The target is a viral 5' nucleotidase: MATIGVDFDLTVVDCIFQDGAWIDHLNAMSYHYISKEQFTNMEEIDYDLGKYYPDLTESESFSFWKDTSLYQKLKPYKAAVEVINNLAKQGHKIVFISHCQTNHFKSKVVAAKEWFDIPKASFGFLATKEKHFVNVDVMIDDRNVFLNSFSDKVIKIKFDTPYTQCEDLEVSLDFHSNDWYDIGDFLHEVL

The starting design is a 65-residue minibinder: NLKKEEKVLVKAKDVWLPVTIRLYEDSEVEFIIRKGDKEVTISTTAEDEEYLKIVKEAMEIFALE

Folding the sequences together gives this model.
Amino acid sequence: MATIGVDFDLTVVDCIFQDGAWIDHLNAMSYHYISKEQFTNMEEIDYDLGKYYPDLTESESFSFWKDTSLYQKLKPYKAAVEVINNLAKQGHKIVFISHCQTNHFKSKVVAAKEWFDIPKASFGFLATKEKHFVNVDVMIDDRNVFLNSFSDKVIKIKFDTPYTQCEDLEVSLDFHSNDWYDIGDFLHEVL
Amino acid sequence: NLKKEEKVLVKAKDVWLPVTIRLYEDSEVEFIIRKGDKEVTISTTAEDEEYLKIVKEAMEIFALE
Repeated sequence: MATIGVDFDLTVVDCIFQDGAWIDHLNAMSYHYISKEQFTNMEEIDYDLGKYYPDLTESESFSFWKDTSLYQKLKPYKAAVEVINNLAKQGHKIVFISHCQTNHFKSKVVAAKEWFDIPKASFGFLATKEKHFVNVDVMIDDRNVFLNSFSDKVIKIKFDTPYTQCEDLEVSLDFHSNDWYDIGDFLHEVL
Repeated sequence: NLKKEEKVLVKAKDVWLPVTIRLYEDSEVEFIIRKGDKEVTISTTAEDEEYLKIVKEAMEIFALE
């Protein structure tokens, strides 16, 4: 039995490309239009998508993230749900660790409980920027800045995204993939 | 909306940490944990003791460094 720390945004849920997510929000608000194919063809994608829409203020571009019902409108990665549910069935504890605004915390917890079938005794949800203080055996995150804070005793798994390819990585990863089924297979081998 | 706020000392390992505990109307519990000039904020839900155990373990790690 292991404690598995999992990031939320962009790790288990696509907040960028899925229908009704951030790209669609930005294209609906801006005089500019940038297709999802155009984003996919970029050599690098800036994590701050508002930079591609110079006509929008910072408040306008980030208003997507201020929607208190955001996570009720989005769908998680199907493979993340299947793999995490299976890990919980094996007796592992699943602890979601996310930074969020106070009024987002409840909507994320509700979404996690709807999306995943995790026993109450095996489920945790913590909101903190200081993720490395959470006692986990495994940490799965899309951001190198959070993975960099964990000690060598933690199994570190990067969920690969187009937005984090150029981030500084200061620690050794035990695994990385953009496919949750690969992450599930790895965890089955090492846990 | 904030429902209640308490300030307590919590023993984590051999260290006493000042902790501000904020309970919100939607069952969110916020822990503001201080050690010298450093501060860590962790929010969770007040649904059962398992969440409190996780937060206590985080306090113990914070108490060490």

The site centres on the target strand from Phe123 to Thr128, which pairs with the binder's fourth strand. On one side lies a target helix bearing Thr102, Phe105, Lys106, Val109 and Lys113. On the other, the binder's helix covers the target's Leu126 and Phe133. All structures and binding effects described here are computed, not measured.

## Mutant 1: position 47

In the model, Glu47 to Gln appears to compromise binding. In the starting design, this loop glutamate forms a salt bridge with target Lys113. Losing the charge may explain the drop, but the mutant cannot be placed reliably on the target, so its contacts are unknown.

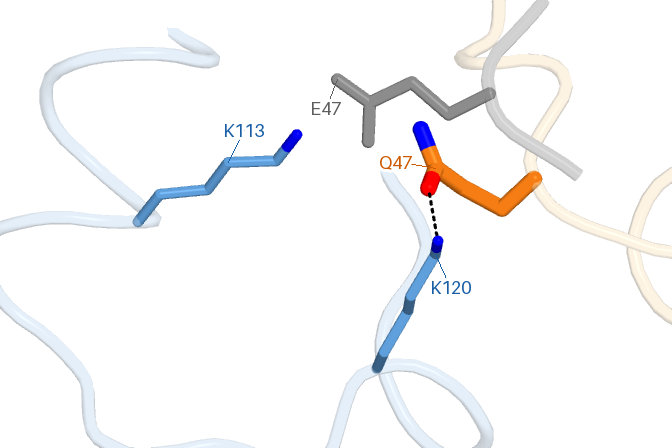
Glu47 to Gln beside target Lys113 and Lys120, with the old side chain gray, the new one orange and target residues blue. Each close-up shows one of several predicted models, with close polar atoms joined by dashes; the discussion ignores those that don't recur across predictions.

## Mutant 2: positions 47 and 58

With Glu47 to Tyr and Ala58 to Gly in place, predicted binding falls. The pair removes the charge facing target Lys113 and a helix methyl group resting on target Phe133. Glycine also tends to loosen helices. No dependable pose emerges, and either replacement could be responsible.

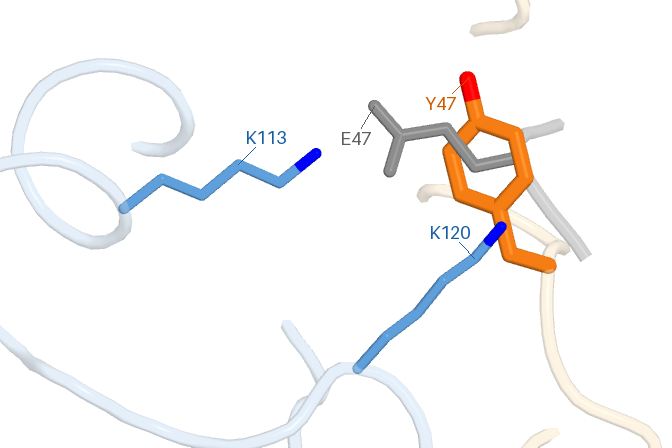
Glu47 to Tyr near target Lys113 and Lys120.

## Mutant 3: position 45

Should the binder carry Thr45 to Trp, its affinity is expected to fall. The threonine, on the fourth strand, only grazes target Phe105. An indole may be too bulky here, though the modelled complex is too uncertain to show it.

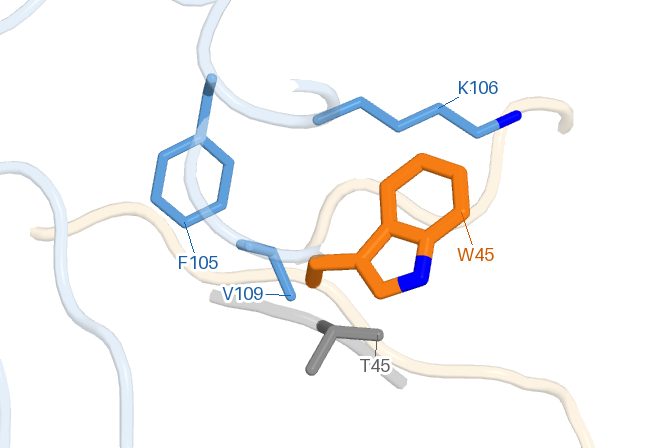
Thr45 to Trp with target Phe105, Lys106 and Val109.

## Mutant 4: position 54

According to the prediction, the Ile54 to Gln mutant binds much like the starting design. This helix position trades target Leu126 for Val95, while binder Thr45 settles against target Phe105. The new contacts may offset the lost one, and the replacement is not kept.

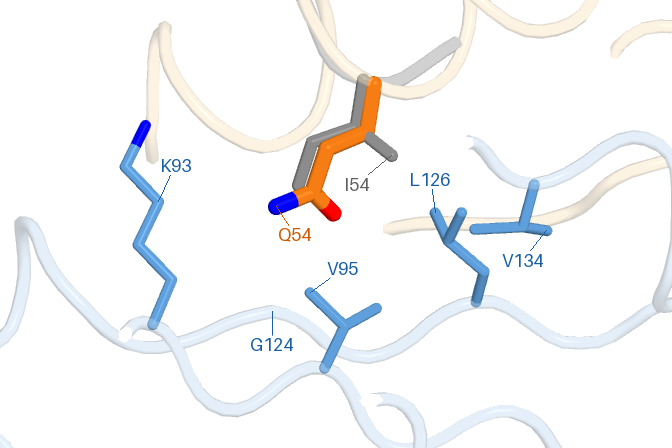
Ile54 to Gln among target Lys93, Val95, Gly124, Leu126 and Val134.

## Mutant 5: positions 41 and 48

Thr41 to Ser with Asp48 to Asn probably leaves modelled binding just as tight. Strand position 41 hydrogen-bonds to target Thr128 through its backbone, which serine does too. Loop position 48 only brushes target Lys120, and as asparagine also Phe123. The starting design remains the current lead.

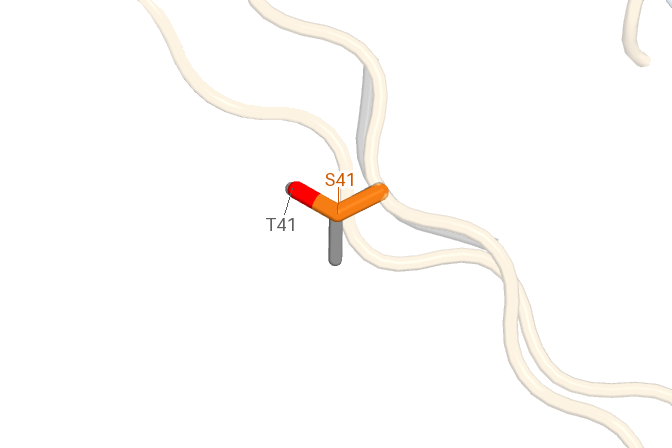
Thr41 to Ser, with no target residue near enough to draw.

## Mutant 6: position 45

In the computed ranking, Thr45 to Asp appears to boost binding greatly. Where threonine hardly reached the target, aspartate lies against its Phe105 and Val109 and forms salt bridges with its Lys106 and Lys113. A small acid seems to suit this basic helix face as tryptophan did not.

Binder Asp26 and Ser27 also gain hydrogen bonds to target Lys106, and binder Ser43 meets target Phe105, while binder Tyr51 leaves target Phe123 and Gly124. This mutant becomes the current lead.

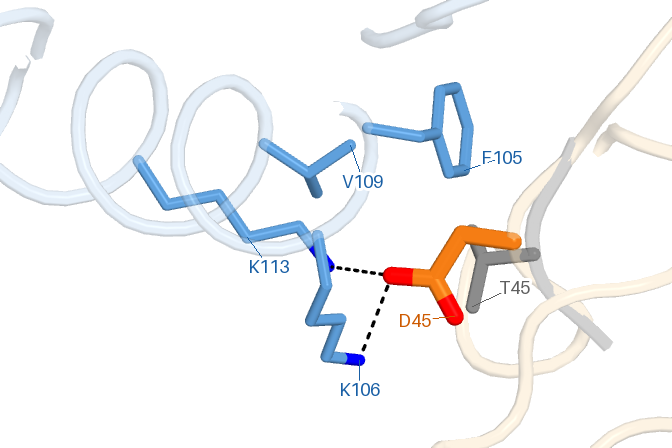
Thr45 to Asp with target Phe105, Lys106, Val109 and Lys113.

## Mutant 7: position 65

With Glu65 to Ser in place, predicted binding stays level. The binder's last residue gives up a hydrogen bond to target His132 but still rests on Phe133, suggesting that the bond adds little. The lead is unchanged.

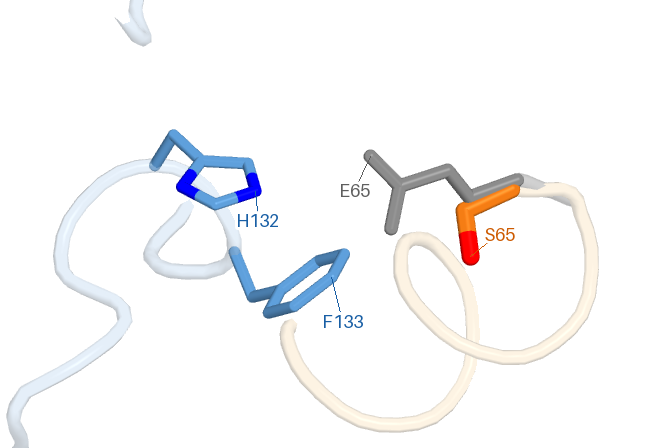
Glu65 to Ser beside target His132 and Phe133.

## Mutant 8: position 28

Should the binder carry Glu28 to Thr, its affinity is predicted to rise. Both residues, on the third strand, touch target Phe105, but uncharged, strand-favoring threonine may be a better neighbor for the ring. Binder Glu30 gains a hydrogen bond to target Thr102, and binder Asp45 shifts its packing from target Phe105 to Lys106. The replacement is carried forward.

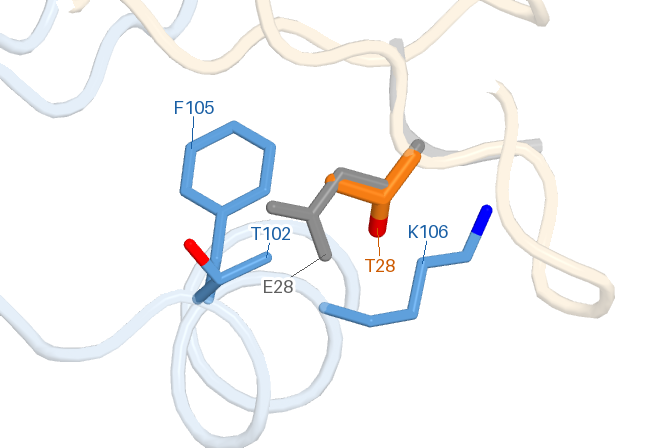
Glu28 to Thr with target Thr102, Phe105 and Lys106.

## Mutant 9: position 48

According to the prediction, the Asp48 to Glu mutant binds worse than the current lead. In the lead, this loop aspartate forms a salt bridge with target Lys113 and contacts Phe123. Glutamate keeps only the latter, perhaps because its extra methylene carries the charge out of position. Aspartate stays.

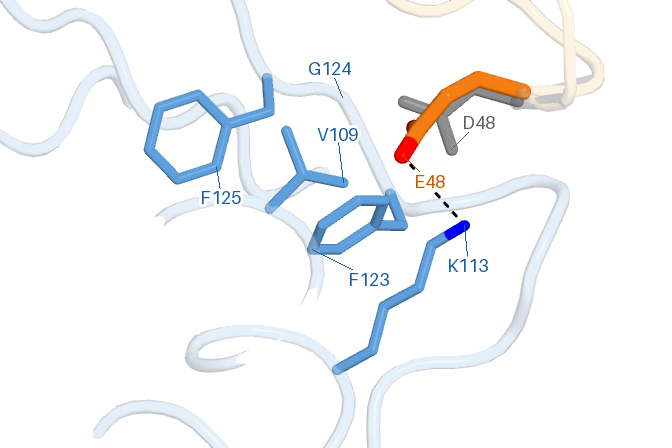
Asp48 to Glu near target Val109, Lys113 and Phe123.

## Mutant 10: positions 43 and 65

Ser43 to Leu with Glu65 to Ser probably tightens binding in the model. On the fourth strand, leucine keeps the backbone pairing with target Ala127 and the contact with Phe105, and adds packing against Thr102 and Ala127. Binder position 65 stays on target Phe133.

Since Glu65 to Ser was neutral in an earlier lead, leucine's larger nonpolar surface is the likelier cause. The gain comes although binder Glu30, Glu50 and Ala58 lose their respective contacts with target Thr102, Lys93 and Phe133. Both replacements join the lead.

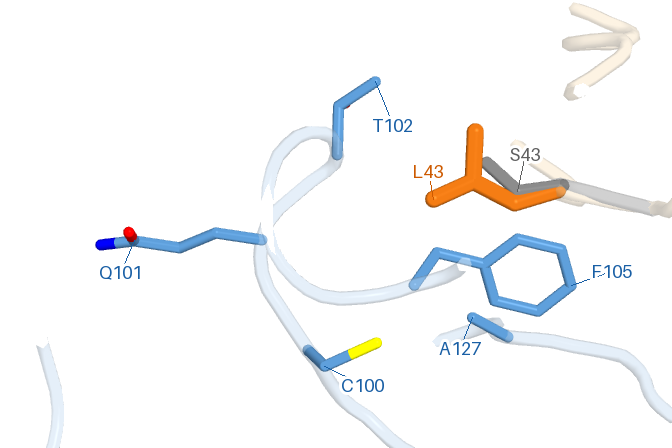
Ser43 to Leu among target Thr102, Phe105 and Ala127.

## Mutant 11: positions 30 and 54

In the model, Glu30 to Lys with Ile54 to Leu appears neutral. On the third strand, glutamate has no steady partner, whereas lysine lies along target Thr102 and hydrogen-bonds to it. Leucine adds target Val95 to the Leu126 contact, and binder Glu50 regains its salt bridge with target Lys93. Neither replacement is kept.

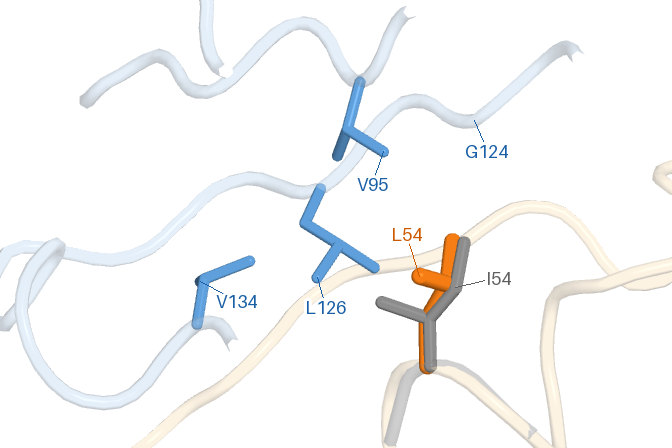
Ile54 to Leu with target Val95, Gly124, Leu126 and Val134.

## Mutant 12: position 30

With only Glu30 to Lys in place, computed binding stays level. Lysine again makes the packing contact and hydrogen bond with target Thr102 that glutamate lacks. Ordering such a flexible side chain may cost what they return. The lead keeps glutamate.

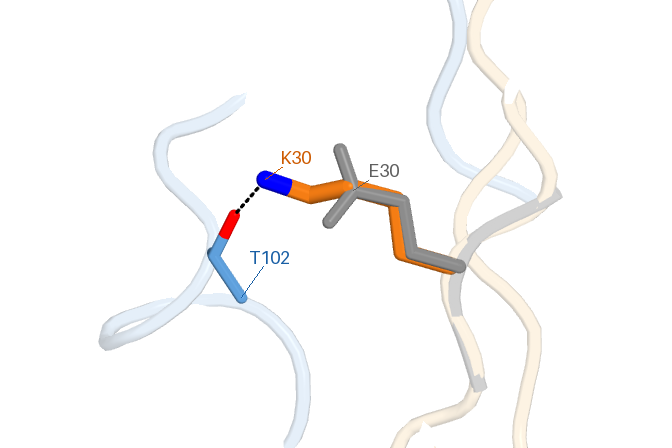
Glu30 to Lys beside target Thr102.

## Mutant 13: position 54

Should the binder carry Ile54 to Leu alone, its affinity is expected to hold steady. Leucine reaches target Val95 as well as Leu126, which binder Thr44 now also touches. Given the similar result with glutamine, this position seems tolerant. Isoleucine is retained.

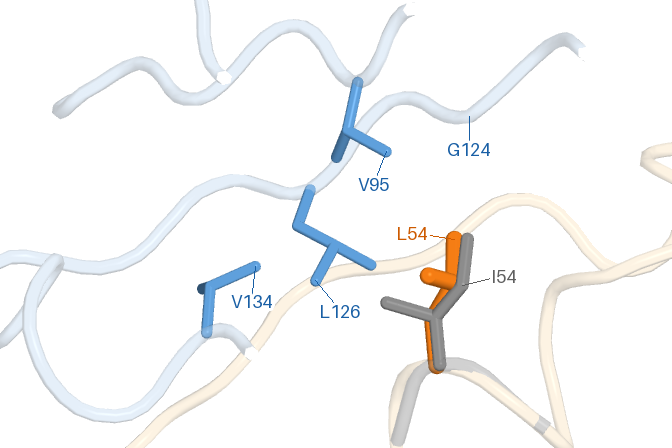
Ile54 to Leu near target Val95 and Leu126.

## Mutant 14: positions 53 and 65

According to the prediction, the mutant with Lys53 to Trp and Ser65 to Arg binds far worse than the current lead. In the helix, tryptophan removes a like charge near target Lys93 but makes scant contact. Arginine exchanges packing on target Phe133 for a hydrogen bond to His132. Binder Ala58 regains target Phe133, while binder Asp45 loses its packing against target Lys106. These shifts do not clearly explain so large a drop, and the pair is discarded.

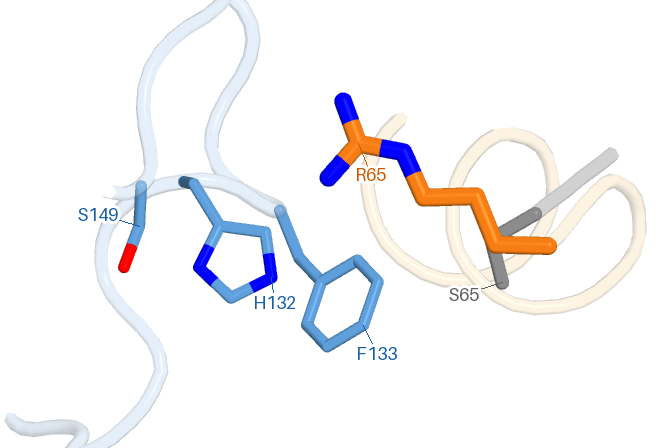
Ser65 to Arg with target His132, Phe133 and Ser149.

## Mutant 15: position 50

Glu50 to Asn probably leaves predicted binding just as tight. The loop glutamate leans on target Ala121, whereas asparagine hydrogen-bonds to the target backbone at Ala121 and Phe123. Binder Ile54 also picks up target Val95. The exchange seems even, and the lead stands.

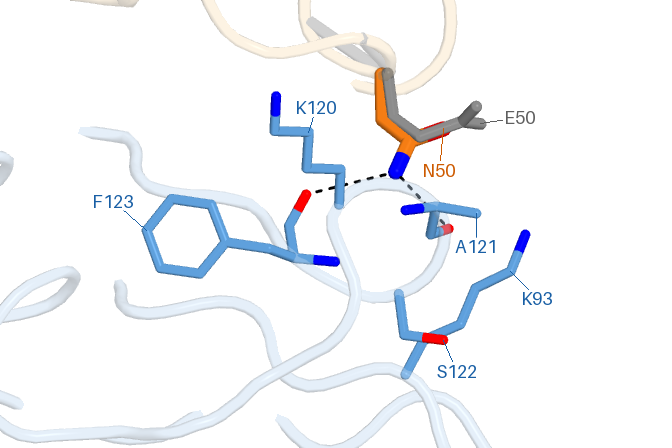
Glu50 to Asn near target Lys93, Ala121 and Phe123.

## Mutant 16: positions 53 and 57

As modelled, Lys53 to Arg with Glu57 to Lys appears neutral. Both sit on the binder's helix. Arginine leaves a positive charge near target Lys93, and the new lysine still touches target Asn135 without glutamate's hydrogen bond. Neither is carried forward.

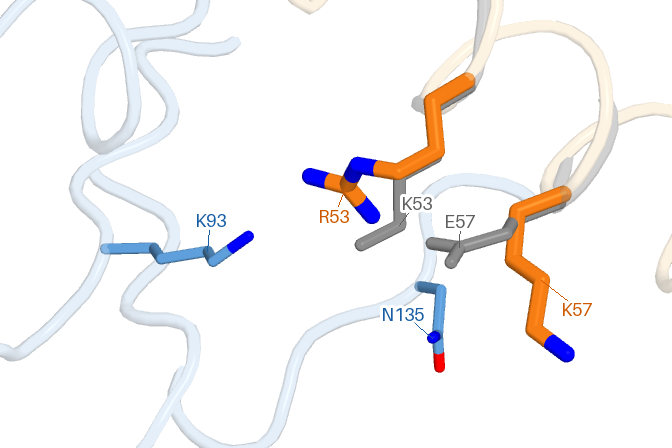
Lys53 to Arg and Glu57 to Lys with target Lys93 and Asn135.

## Mutant 17: positions 49 and 62

With Glu49 to Val and Phe62 to Asp in place, predicted binding falls sharply. Loop position 49 lets go of target Lys120, and helix position 62 of target Phe133. Binder Tyr51 returns to target Phe123 and Gly124, but binder Tyr24 leaves target Thr102, and target Lys106 loses its hydrogen bond with Ser27 and its packing with Asp45. Swapping an aromatic contact for a charge is a plausible cause, though neither replacement is tested alone. Both are dropped.

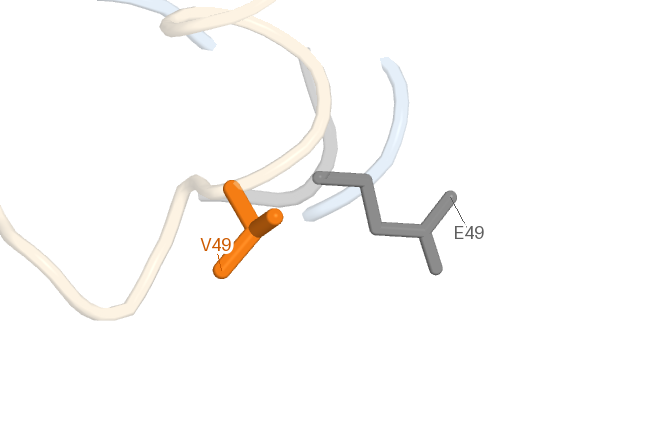
Glu49 to Val, with the old binder laid onto the new pose and no target residue near enough to draw.

## Mutant 18: positions 44 and 57

Should the binder carry Thr44 to Ile and Glu57 to Gln, its affinity is predicted to fall. On the fourth strand, threonine skims target Phe105, Phe125 and Leu126, while isoleucine sits against Leu126. Glutamine still touches target Asn135 but loses the hydrogen bond. Binder Glu50 and Ala58 regain target Lys93 and Phe133, respectively. Mutant 16 lost the same hydrogen bond without penalty, so the contacts leave this result unexplained. The lead is unchanged.

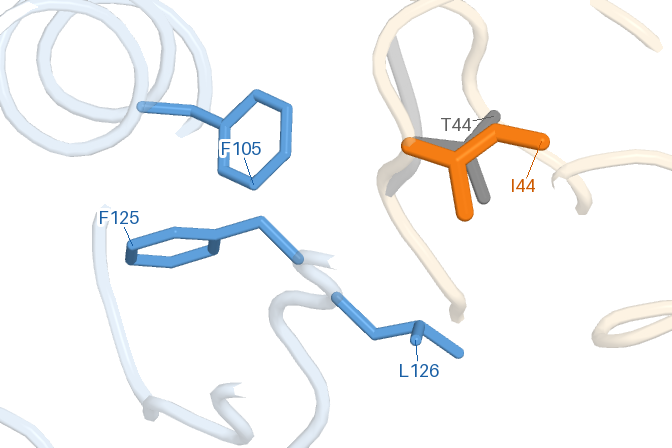
Thr44 to Ile with target Phe105, Phe125 and Leu126.

## The resulting design

Mutant 10 is the best overall and is predicted to bind far better than the starting design. It carries Glu28 to Thr, Ser43 to Leu, Thr45 to Asp and Glu65 to Ser: NLKKEEKVLVKAKDVWLPVTIRLYEDSTVEFIIRKGDKEVTILTDAEDEEYLKIVKEAMEIFALS

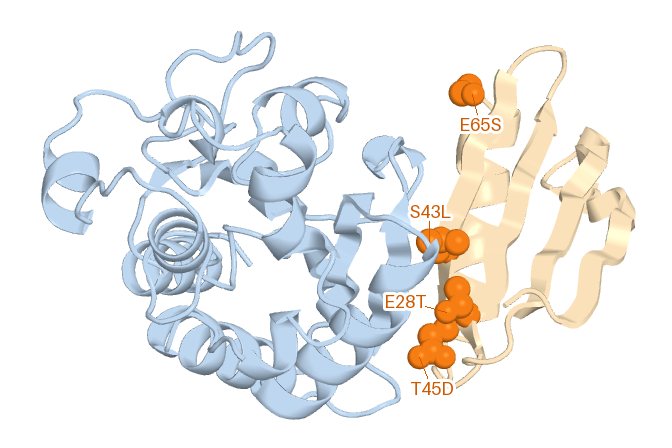
The final complex, with the target pale blue, the binder pale orange and side chains that differ from the start as orange spheres.

## What the target wants

The predictions favor a binder strand whose backbone bonds to target Thr128 and Ala127 from positions 41 and 43, with acids facing the target's Lys106 and Lys113. Aspartate at binder position 45 gives the largest predicted gain. In the final model, it and Glu47 pair with target Lys106, while binder Asp48 pairs with target Lys113. Beside target Phe105, the models prefer threonine at binder position 28 and, most likely, leucine at 43.

Nonpolar binder residues cover the other side: Ile42 and Ile54 on target Leu126, and Val40, Ile61 and Phe62 on target Phe133. Binder positions 30, 50 and 54 tolerate the replacements tried, but added contacts there bring no predicted benefit.

The predictions argue against tryptophan at 45, removing the charge at 47 and lengthening the acid at 48. They also disfavor three pairs whose members are not separated: Ile44 with Gln57 and, more strongly, Trp53 with Arg65 and Val49 with Asp62.